The starting design is an antibody Fv directed at a DUF4258 domain-containing protein from the DPANN group. The structures and outcomes here all come from computation, and none has been measured in an assay.

The target sequence: MRKRIKYSLHAEKRMIERGISEEQIKQILEGPDFVKSEGSKRRAEKAIDERKIRIVYIEEENYIKIVTVF

The starting design: VH: EVHLVESGGGLVQPGRSLRLSCAASGFTISDNDMHWVRQAPGKGLEWVSDITKIFDAIGYADSVKGRFTVSRDNAKNSLYLQMNSLRGEDTAIYYCAKIGESPGPFGGRGMNVWGQGTTVTVSS VL: DIQMTQSPILLSASVGDRVTITCRASQSVDEFFNWYQQRTNGSPRLLIYAASNLQSGVPSRFSGSGSGTDFTLTINSLQPDDEADYYCQQILVGPWYTFGAGTRLEIK

A model of the two together, with the target as the first chain:
């Protein structure tokens, strides 16, 4: 099932500050190098263009909420 | 200049089908979350359907699920709504709208571009 | 299903007044919440996105506040052109992009 991605204001701010694109978020979600559950949240990371990008997200039935990016 | 123009509305009998089109200009439709929203005469706004730019997720309001199909033709830069088994309660102005490049942050974005709507009347 | 409850349904006010419209979501929608204006015979126009952010081209007398379940649209120094219907909307709990039933603002 394809899900909608919802970005918190904090995640959007971090993406703008760090030059991280929505396509890069998609790449991490589709094939992360590492995923760890932290309570109701998940942390995923992937090396993209020699840069390690990490996200914290909550996965719900119909959407994925990106909580922060670093 | 960014525009959305709906077309294909008209008067149809219950049980018939109608196909709405929404032509986008000034932006690439596949780069944006696209939506159909309707408004029955004298009533409020009702979300109908969407198709997203990321993962091409599709959603429908419960009132239209199984009868309506949203689609996108990127070559024609157009959004479509196929409406089957039309009922009287489908009578409304149908708007096309986009959520996409935000004048602000991504995650709280609203429907910032709307067409002028196309009217569908389902009556015997 | 999430319910969006606007109040009041009808509001009558004078030019120069400060008016408020409230909207309550039946479950938390965080900041994934918008306000729209629709003048007679017009298409909807985005006023406020992400609960409190003013859309480009919208006068600064409009403001939004709230998060989670309780949200408020405020119009300071009401102008004649503010006569319209106003809708709240949540965009978190998909696939529903649920609108409130609307508030009609009349200028007396």
């Amino acid at each position: 099932m394809r899900k909608r991605i919802k970005y918190s204001l904090h995640a959007e701010k971090r993406m703008i500050e760090r030059g991280i694109s929505e396509e890069q978020i998609k790449q991490i979600l589709e094939g992360p190098d590492f995923v760890k559950s932290e309570g109701s949240k998940r942390r995923a990371e992937k090396a993209i263009d020699e840069r390690k990008i990490r996200i914290v997200y909550i996965e719900e039935e119909n959407y994925i909420k990106i909580v922060t990016v670093f | 200049e960014v525009h959305l123009v709906e077309s294909g509305g008209g008067l149809v009998q219950p049980g018939r089908s109608l196909r709405l089109s929404c032509a986008a200009s000034g932006f690439t439709i596949s780069d944006n979350d696209m939506h159909w929203v309707r408004q029955a005469p004298g009533k409020g706004l009702e979300w109908v359907s969407d198709i997203t730019k990321i993962f091409d997720a599709i959603g429908y309001a419960d009132s239209v699920k199984g009868r309506f199909t949203v689609s996108r033709d990127n070559a024609k830069n157009s959004l479509y709504l196929q409406m089957n088994s039309l009922r009287g309660e489908d009578t409304a102005i149908y708007y096309c709208a986009k959520i996409g490049e935000s004048p602000g942050p991504f995650g709280g974005r609203g429907m910032n571009v709307w067409g002028q709507g196309t009217t569908v009347t389902v009556s015997s | 299903d999430i319910q969006m409850t606007q109040s009041p349904i009808l509001l009558s006010a004078s030019v120069g007044d400060r008016v408020t419209i409230t909207c309550r979501a039946s479950q938390s929608v965080d900041e994934f919440f918008n306000w729209y204006q629709q003048r007679t015979n017009g298409s909807p126009r985005l006023l406020i996105y992400a609960a409190s952010n003013l859309q480009s081209g919208v006068p600064s007398r409009f403001s939004g506040s709230g998060s989670g379940t309780d949200f408020t649209l405020t119009i300071n120094s009401l102008q004649p052109d503010d006569e319209a219907d106003y809708y709240c909307q949540q965009i978190l709990v998909g696939p529903w992009y649920t609108f409130g039933a609307g508030t009609r603002l009349e200028i007396k």

Numbering runs sequentially along each chain. Binder residues are marked VH or VL, and unmarked residues belong to the target.

CDR-H2 meets Arg4 near the target's N-terminus and the helical residues Glu22, Lys26 and Glu30. CDR-H3 rests VH Phe106 between strand and helices, while the VL loops cover Lys6, Leu9, Tyr63 and Lys65. Each variant is compared with the working design, the best so far.

VH Asp50 forms a salt bridge with Arg4, VH Asp56 grazes Arg2, and VH Phe106 packs against Tyr7, Glu12, Met15 and Glu22. How do VH p.Asp50Ser, p.Asp56Glu and p.Phe106Ile together affect affinity? Predicted affinity decreases sharply, and the starting design stays. The variant has no reliable pose from which to read contacts. Losing both a charge and an aromatic ring may be too much, but the blame cannot be divided.

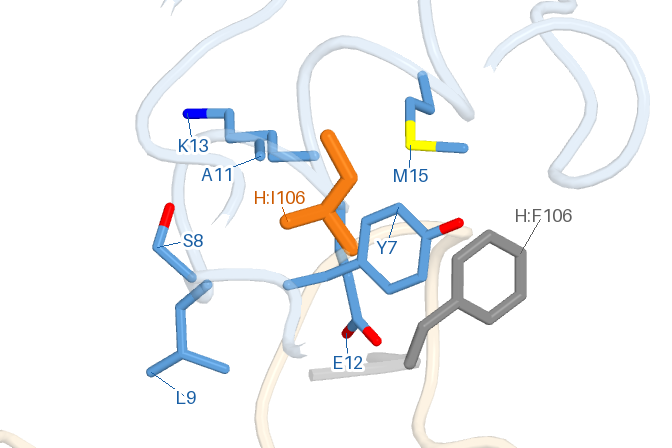
VH p.Phe106Ile, laid onto the earlier pose near Tyr7, Glu12 and Met15, with the old side chain gray, the new one orange and target residues blue. These views use one predicted model apiece and draw its polar contacts as dashes; some don't hold up in repeat predictions, and the text doesn't count them.

VL Asn53 only brushes Leu9. What happens to affinity when VL p.Asn53Leu is introduced? Predicted affinity rises, and this becomes the working design. The leucine also just brushes Leu9, while VH Phe106 loses its packing on Met15 and Glu22. A nonpolar neighbour may suit Leu9, but the contacts do not explain the gain.

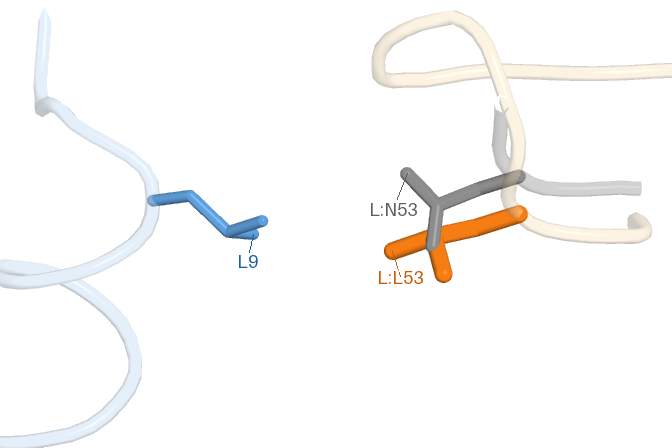
VL p.Asn53Leu beside Leu9.

VH Pro103 lightly touches Ile16 and Ile20. Would VH p.Pro103Asn tighten or loosen the grip? Neither, by prediction, so the swap is set aside. The asparagine finds no lasting contact, and VH Phe55 shifts from Arg2 to Met1. The proline probably contributes little to the interface.

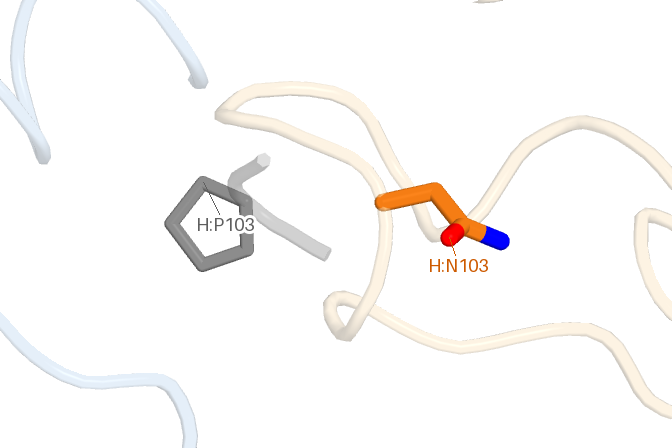
VH p.Pro103Asn, with the old binder laid onto the new pose and no target residue close enough to draw.

VH Asp50 still pairs with Arg4. Will the target be bound less tightly after VH p.Asp50Ser alone? Yes, less tightly in the model, and the swap is dropped. Serine holds no steady contact, and VL Tyr97 loses its packing on Arg4 and its hydrogen bond to Lys6. The carboxylate probably both offsets the arginine's charge and holds it in place for neighbouring residues.

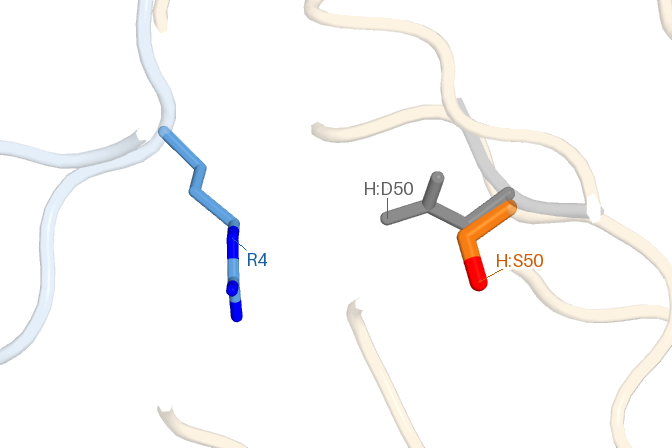
VH p.Asp50Ser beside Arg4.

In CDR-H3, VH Pro105 skims Ile16, while VH Gly107 and VH Gly108 have no consistent contact. Gain, loss or no change from VH p.Pro105His, p.Gly107Ser and p.Gly108Arg? A predicted gain, and all three are carried forward. The histidine packs on Glu12 and hydrogen-bonds to it. The serine packs on Lys6, bonds to the Tyr7 backbone and uses its own backbone to bond to Glu12. The arginine takes over the Tyr7 backbone bond and Leu9 packing from VH Arg109, which also loses its salt bridge to Glu12. Surrounding that acid with hydrogen-bond donors plausibly helps, as may replacing flexible glycines, though no single swap can claim the credit.

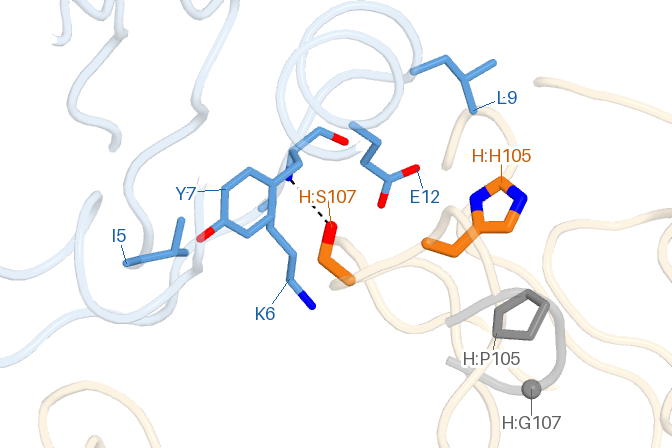
VH p.Pro105His and p.Gly107Ser near Lys6, Tyr7 and Glu12, with the old binder laid onto the new pose.

VH Lys53 makes a salt bridge with Glu22. What effect does VH p.Lys53Ile have on affinity? Computed affinity decreases, so the lysine stays. Isoleucine does not engage the target, and nearby VH Ile54 and VH Ala57 lose their packing on Ile5 and Lys3. The likely cost is the missing charge pair, which a branched hydrocarbon cannot replace.

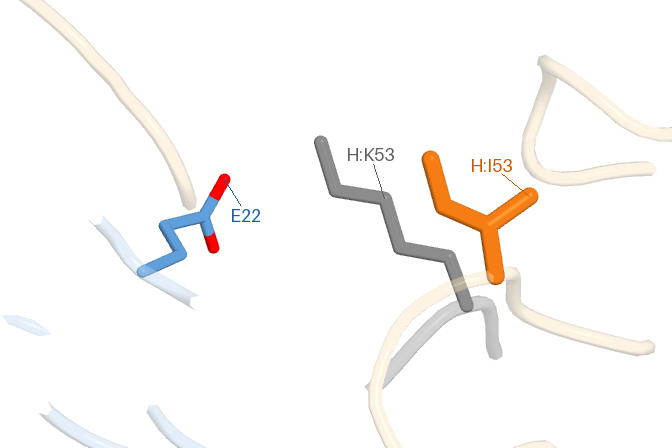
VH p.Lys53Ile beside Glu22.

VL Asp30 makes a salt bridge with Lys65. What happens to affinity with VL p.Asp30Asn? Predicted affinity holds steady, and the working design is unchanged. The bridge disappears with nothing in its place. Perhaps this pair is exposed enough that water serves each charge about as well.

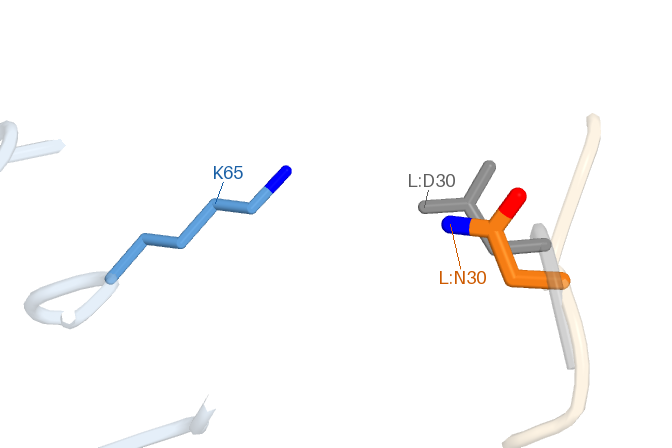
VL p.Asp30Asn beside Lys65.

VL Phe32 packs against Lys6. Would VL p.Phe32Glu tighten or loosen the grip? It is predicted to loosen it greatly, and is discarded. The glutamate forms a salt bridge with Lys65 but gives up the Lys6 packing. CDR-H3 contacts also rearrange, with VH His105 leaving Glu12. A ring against the lysine's hydrocarbon stem seems to be worth more than the new charge pair.

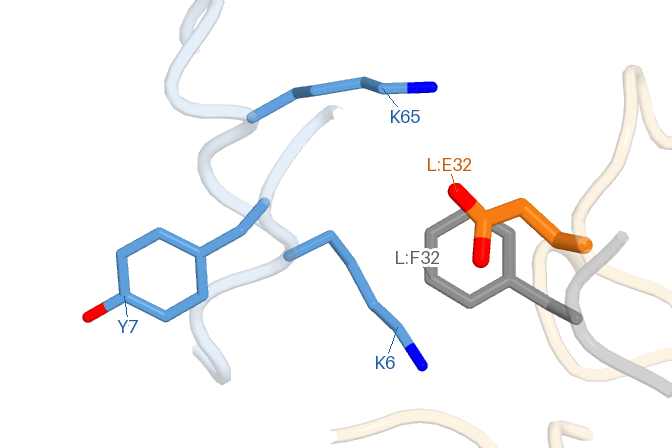
VL p.Phe32Glu near Lys6, Tyr7 and Lys65.

Return to VH Lys53 and its bridge to Glu22. Will the target be bound less tightly after VH p.Lys53Asp? Yes, binding is expected to weaken, and the lysine is kept. Aspartate makes no stable contact. VH Asp56 gains a salt bridge with Lys26, but CDR-H2 loses packing on Lys3, Ile5 and Glu30. Since isoleucine also falls short, the absent positive charge is a simpler explanation than repulsion alone.

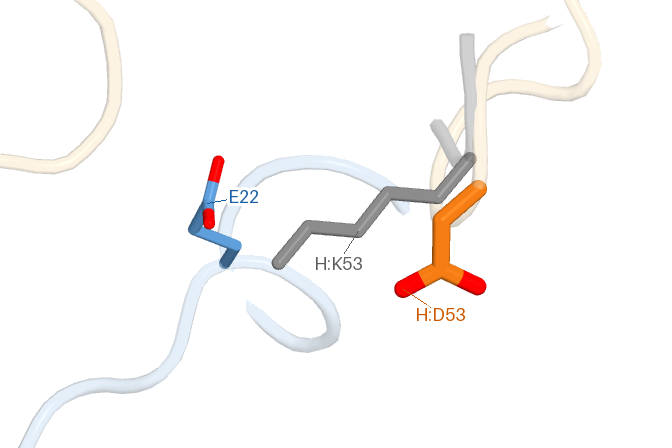
VH p.Lys53Asp beside Glu22.

VH Ala57 lies against Arg2 and Lys3. Gain, loss or no change from VH p.Ala57Val? A computed gain, and valine joins the working design. It keeps both contacts and reaches Arg4, on which VH Thr52 now packs too. The extra methyl groups probably fill space along these long side chains.

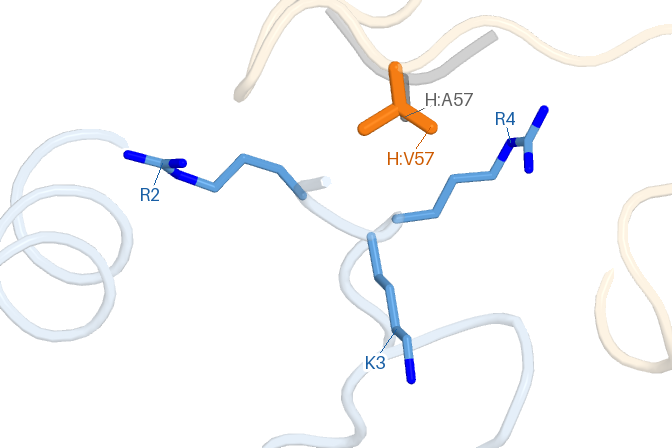
VH p.Ala57Val near Arg2, Lys3 and Arg4.

VH Phe55 spans Arg2, Ile5, Lys26, Leu29 and Glu30. How does VH p.Phe55Val affect affinity? Predicted affinity decreases steeply, so the ring stays. Valine reaches only Lys26, and VH Thr52 slips off Arg4. Being nonpolar is apparently not enough here, where the side chain must stretch from the N-terminal segment to the helix.

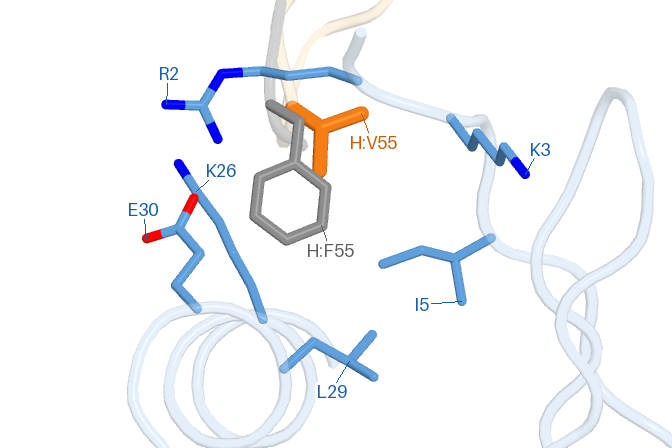
VH p.Phe55Val among Arg2, Ile5, Lys26, Leu29 and Glu30.

VH Gly104 makes glancing contact with Glu12 and Ile16. What happens to affinity when VH p.Gly104Leu is introduced? Modelled affinity holds steady, and the swap is not adopted. Leucine touches the same residues just as lightly, suggesting room for a side chain but no pocket to fill.

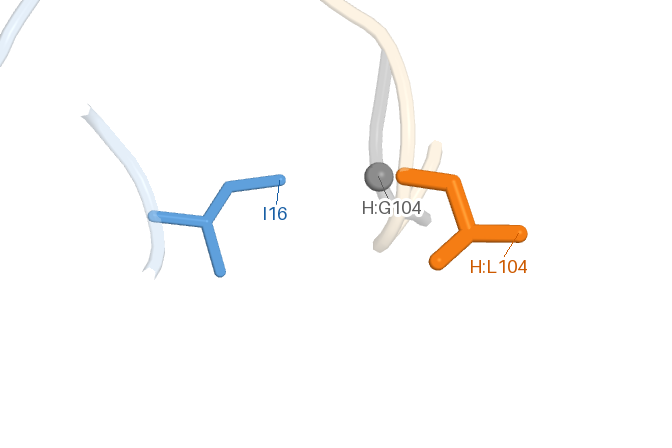
VH p.Gly104Leu beside Ile16.

VL Gly94 by now only grazes Asn62. Would VL p.Gly94Phe tighten or loosen the grip? Likely neither, according to the prediction, and glycine remains. The ring finds no regular partner, while VH Thr52 and VL Leu92 lose their packing on Arg4 and Tyr63. The added bulk presumably sits outside the interface.

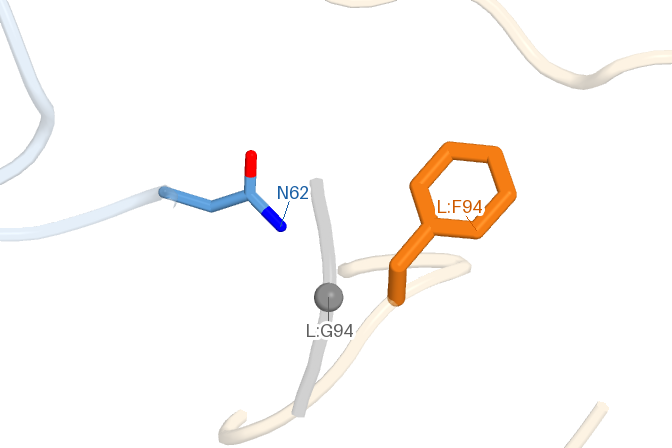
VL p.Gly94Phe beside Asn62.

VH Arg108 bonds to the Tyr7 backbone, packs on Leu9 and now forms a salt bridge with Glu12. VL Phe32 rests on Lys6, and VL Pro95 brushes Arg4 and Asn62. Will the target be bound less tightly after VH p.Arg108Tyr with VL p.Phe32Trp and p.Pro95Gln? Yes, far less tightly in the model, and none is kept. Tyrosine packs on Leu9 and Glu12 but makes neither of the arginine's polar contacts. Tryptophan still covers Lys6, and glutamine has no steady partner. The lost polar contacts are a plausible cause, though either VL swap could contribute.

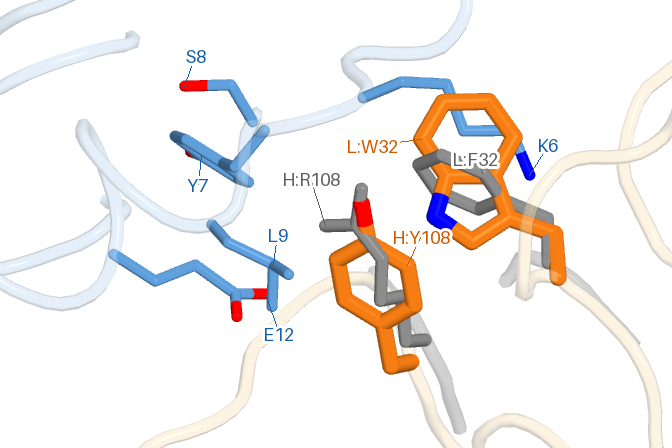
VH p.Arg108Tyr and VL p.Phe32Trp near Lys6, Tyr7, Leu9 and Glu12.

VH Arg108 and VL Pro95 have those same contacts, and the backbone of VL Ile91 hydrogen-bonds to Lys6. Gain, loss or no change from VH p.Arg108Thr with VL p.Ile91Pro and p.Pro95Arg? A predicted loss, so the working design stands. Threonine packs on Tyr7 and hydrogen-bonds to Glu12, the new proline preserves the Lys6 bond, and the new arginine only brushes Arg4 and Asn62. VH Arg109 takes up a bridge to Glu12, but VH His105 and VH Phe106 lose their hydrogen bonds to it. Disturbing that network may be the cost, although no swap is isolated.

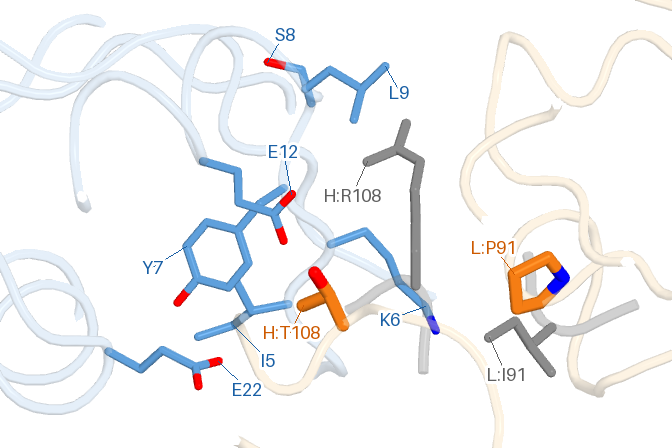
VH p.Arg108Thr and VL p.Ile91Pro near Lys6, Tyr7, Leu9 and Glu12.

VH Phe106 now packs on Tyr7, Glu12, Met15, Ile16 and Glu22, with a backbone bond to Glu12. VL Leu92 packs on Tyr63, and VL Pro95 still brushes Arg4 and Asn62. What effect does VH p.Phe106Ser with VL p.Leu92Ile and p.Pro95Asn have on affinity? Predicted affinity decreases, and the variant is dropped. Isoleucine adds packing on Lys6, and asparagine packs on Arg4 and Asn62, bonding to the latter's backbone. Serine, however, merely grazes Glu22, and VH Ser107 and VH Arg108 lose their bonds to Glu12. Removing the ring probably outweighs the added VL contacts, though it is never tested alone.

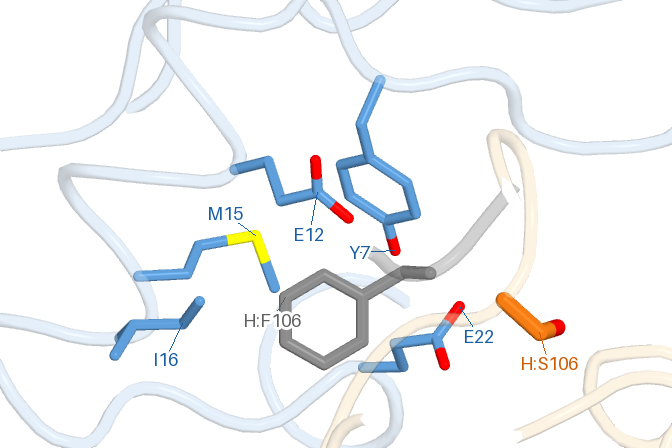
VH p.Phe106Ser among Tyr7, Glu12, Met15, Ile16 and Glu22.

The best design overall carries VL p.Asn53Leu and VH p.Ala57Val, p.Pro105His, p.Gly107Ser and p.Gly108Arg. Its modelled interface is confident, and it is predicted to bind far better than the start.

The final design: VH: EVHLVESGGGLVQPGRSLRLSCAASGFTISDNDMHWVRQAPGKGLEWVSDITKIFDVIGYADSVKGRFTVSRDNAKNSLYLQMNSLRGEDTAIYYCAKIGESPGHFSRRGMNVWGQGTTVTVSS VL: DIQMTQSPILLSASVGDRVTITCRASQSVDEFFNWYQQRTNGSPRLLIYAASLLQSGVPSRFSGSGSGTDFTLTINSLQPDDEADYYCQQILVGPWYTFGAGTRLEIK

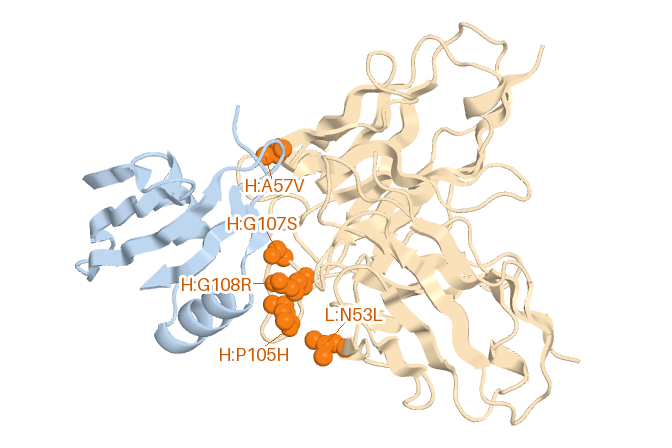
The final complex, with the target pale blue, the binder pale orange and side chains that differ from the start as orange spheres.

For this target, the predictions favor aromatic rings at VH Phe55, spanning Ile5 and the Lys26 helix, and at VL Phe32, against Lys6. They probably favor another at VH Phe106, between Tyr7 and Met15. They also favor an acid at VH Asp50 facing Arg4, and a base at VH Lys53 facing Glu22. VH His105, VH Ser107 and VH Arg108 are favored as a group, donating hydrogen bonds to Glu12 and the Tyr7 backbone. Modest nonpolar side chains suit VH Val57, along Arg2 to Arg4, and, for less clear reasons, VL Leu53 near Leu9.

The predictions argue against shrinking the rings, breaking the VH Asp50 and VH Lys53 charge pairs, or trading Lys6 packing for a bridge to Lys65. The charge at VL Asp30 appears dispensable, and the swaps tried at VH Pro103, VH Gly104 and VL Gly94 bring no predicted benefit.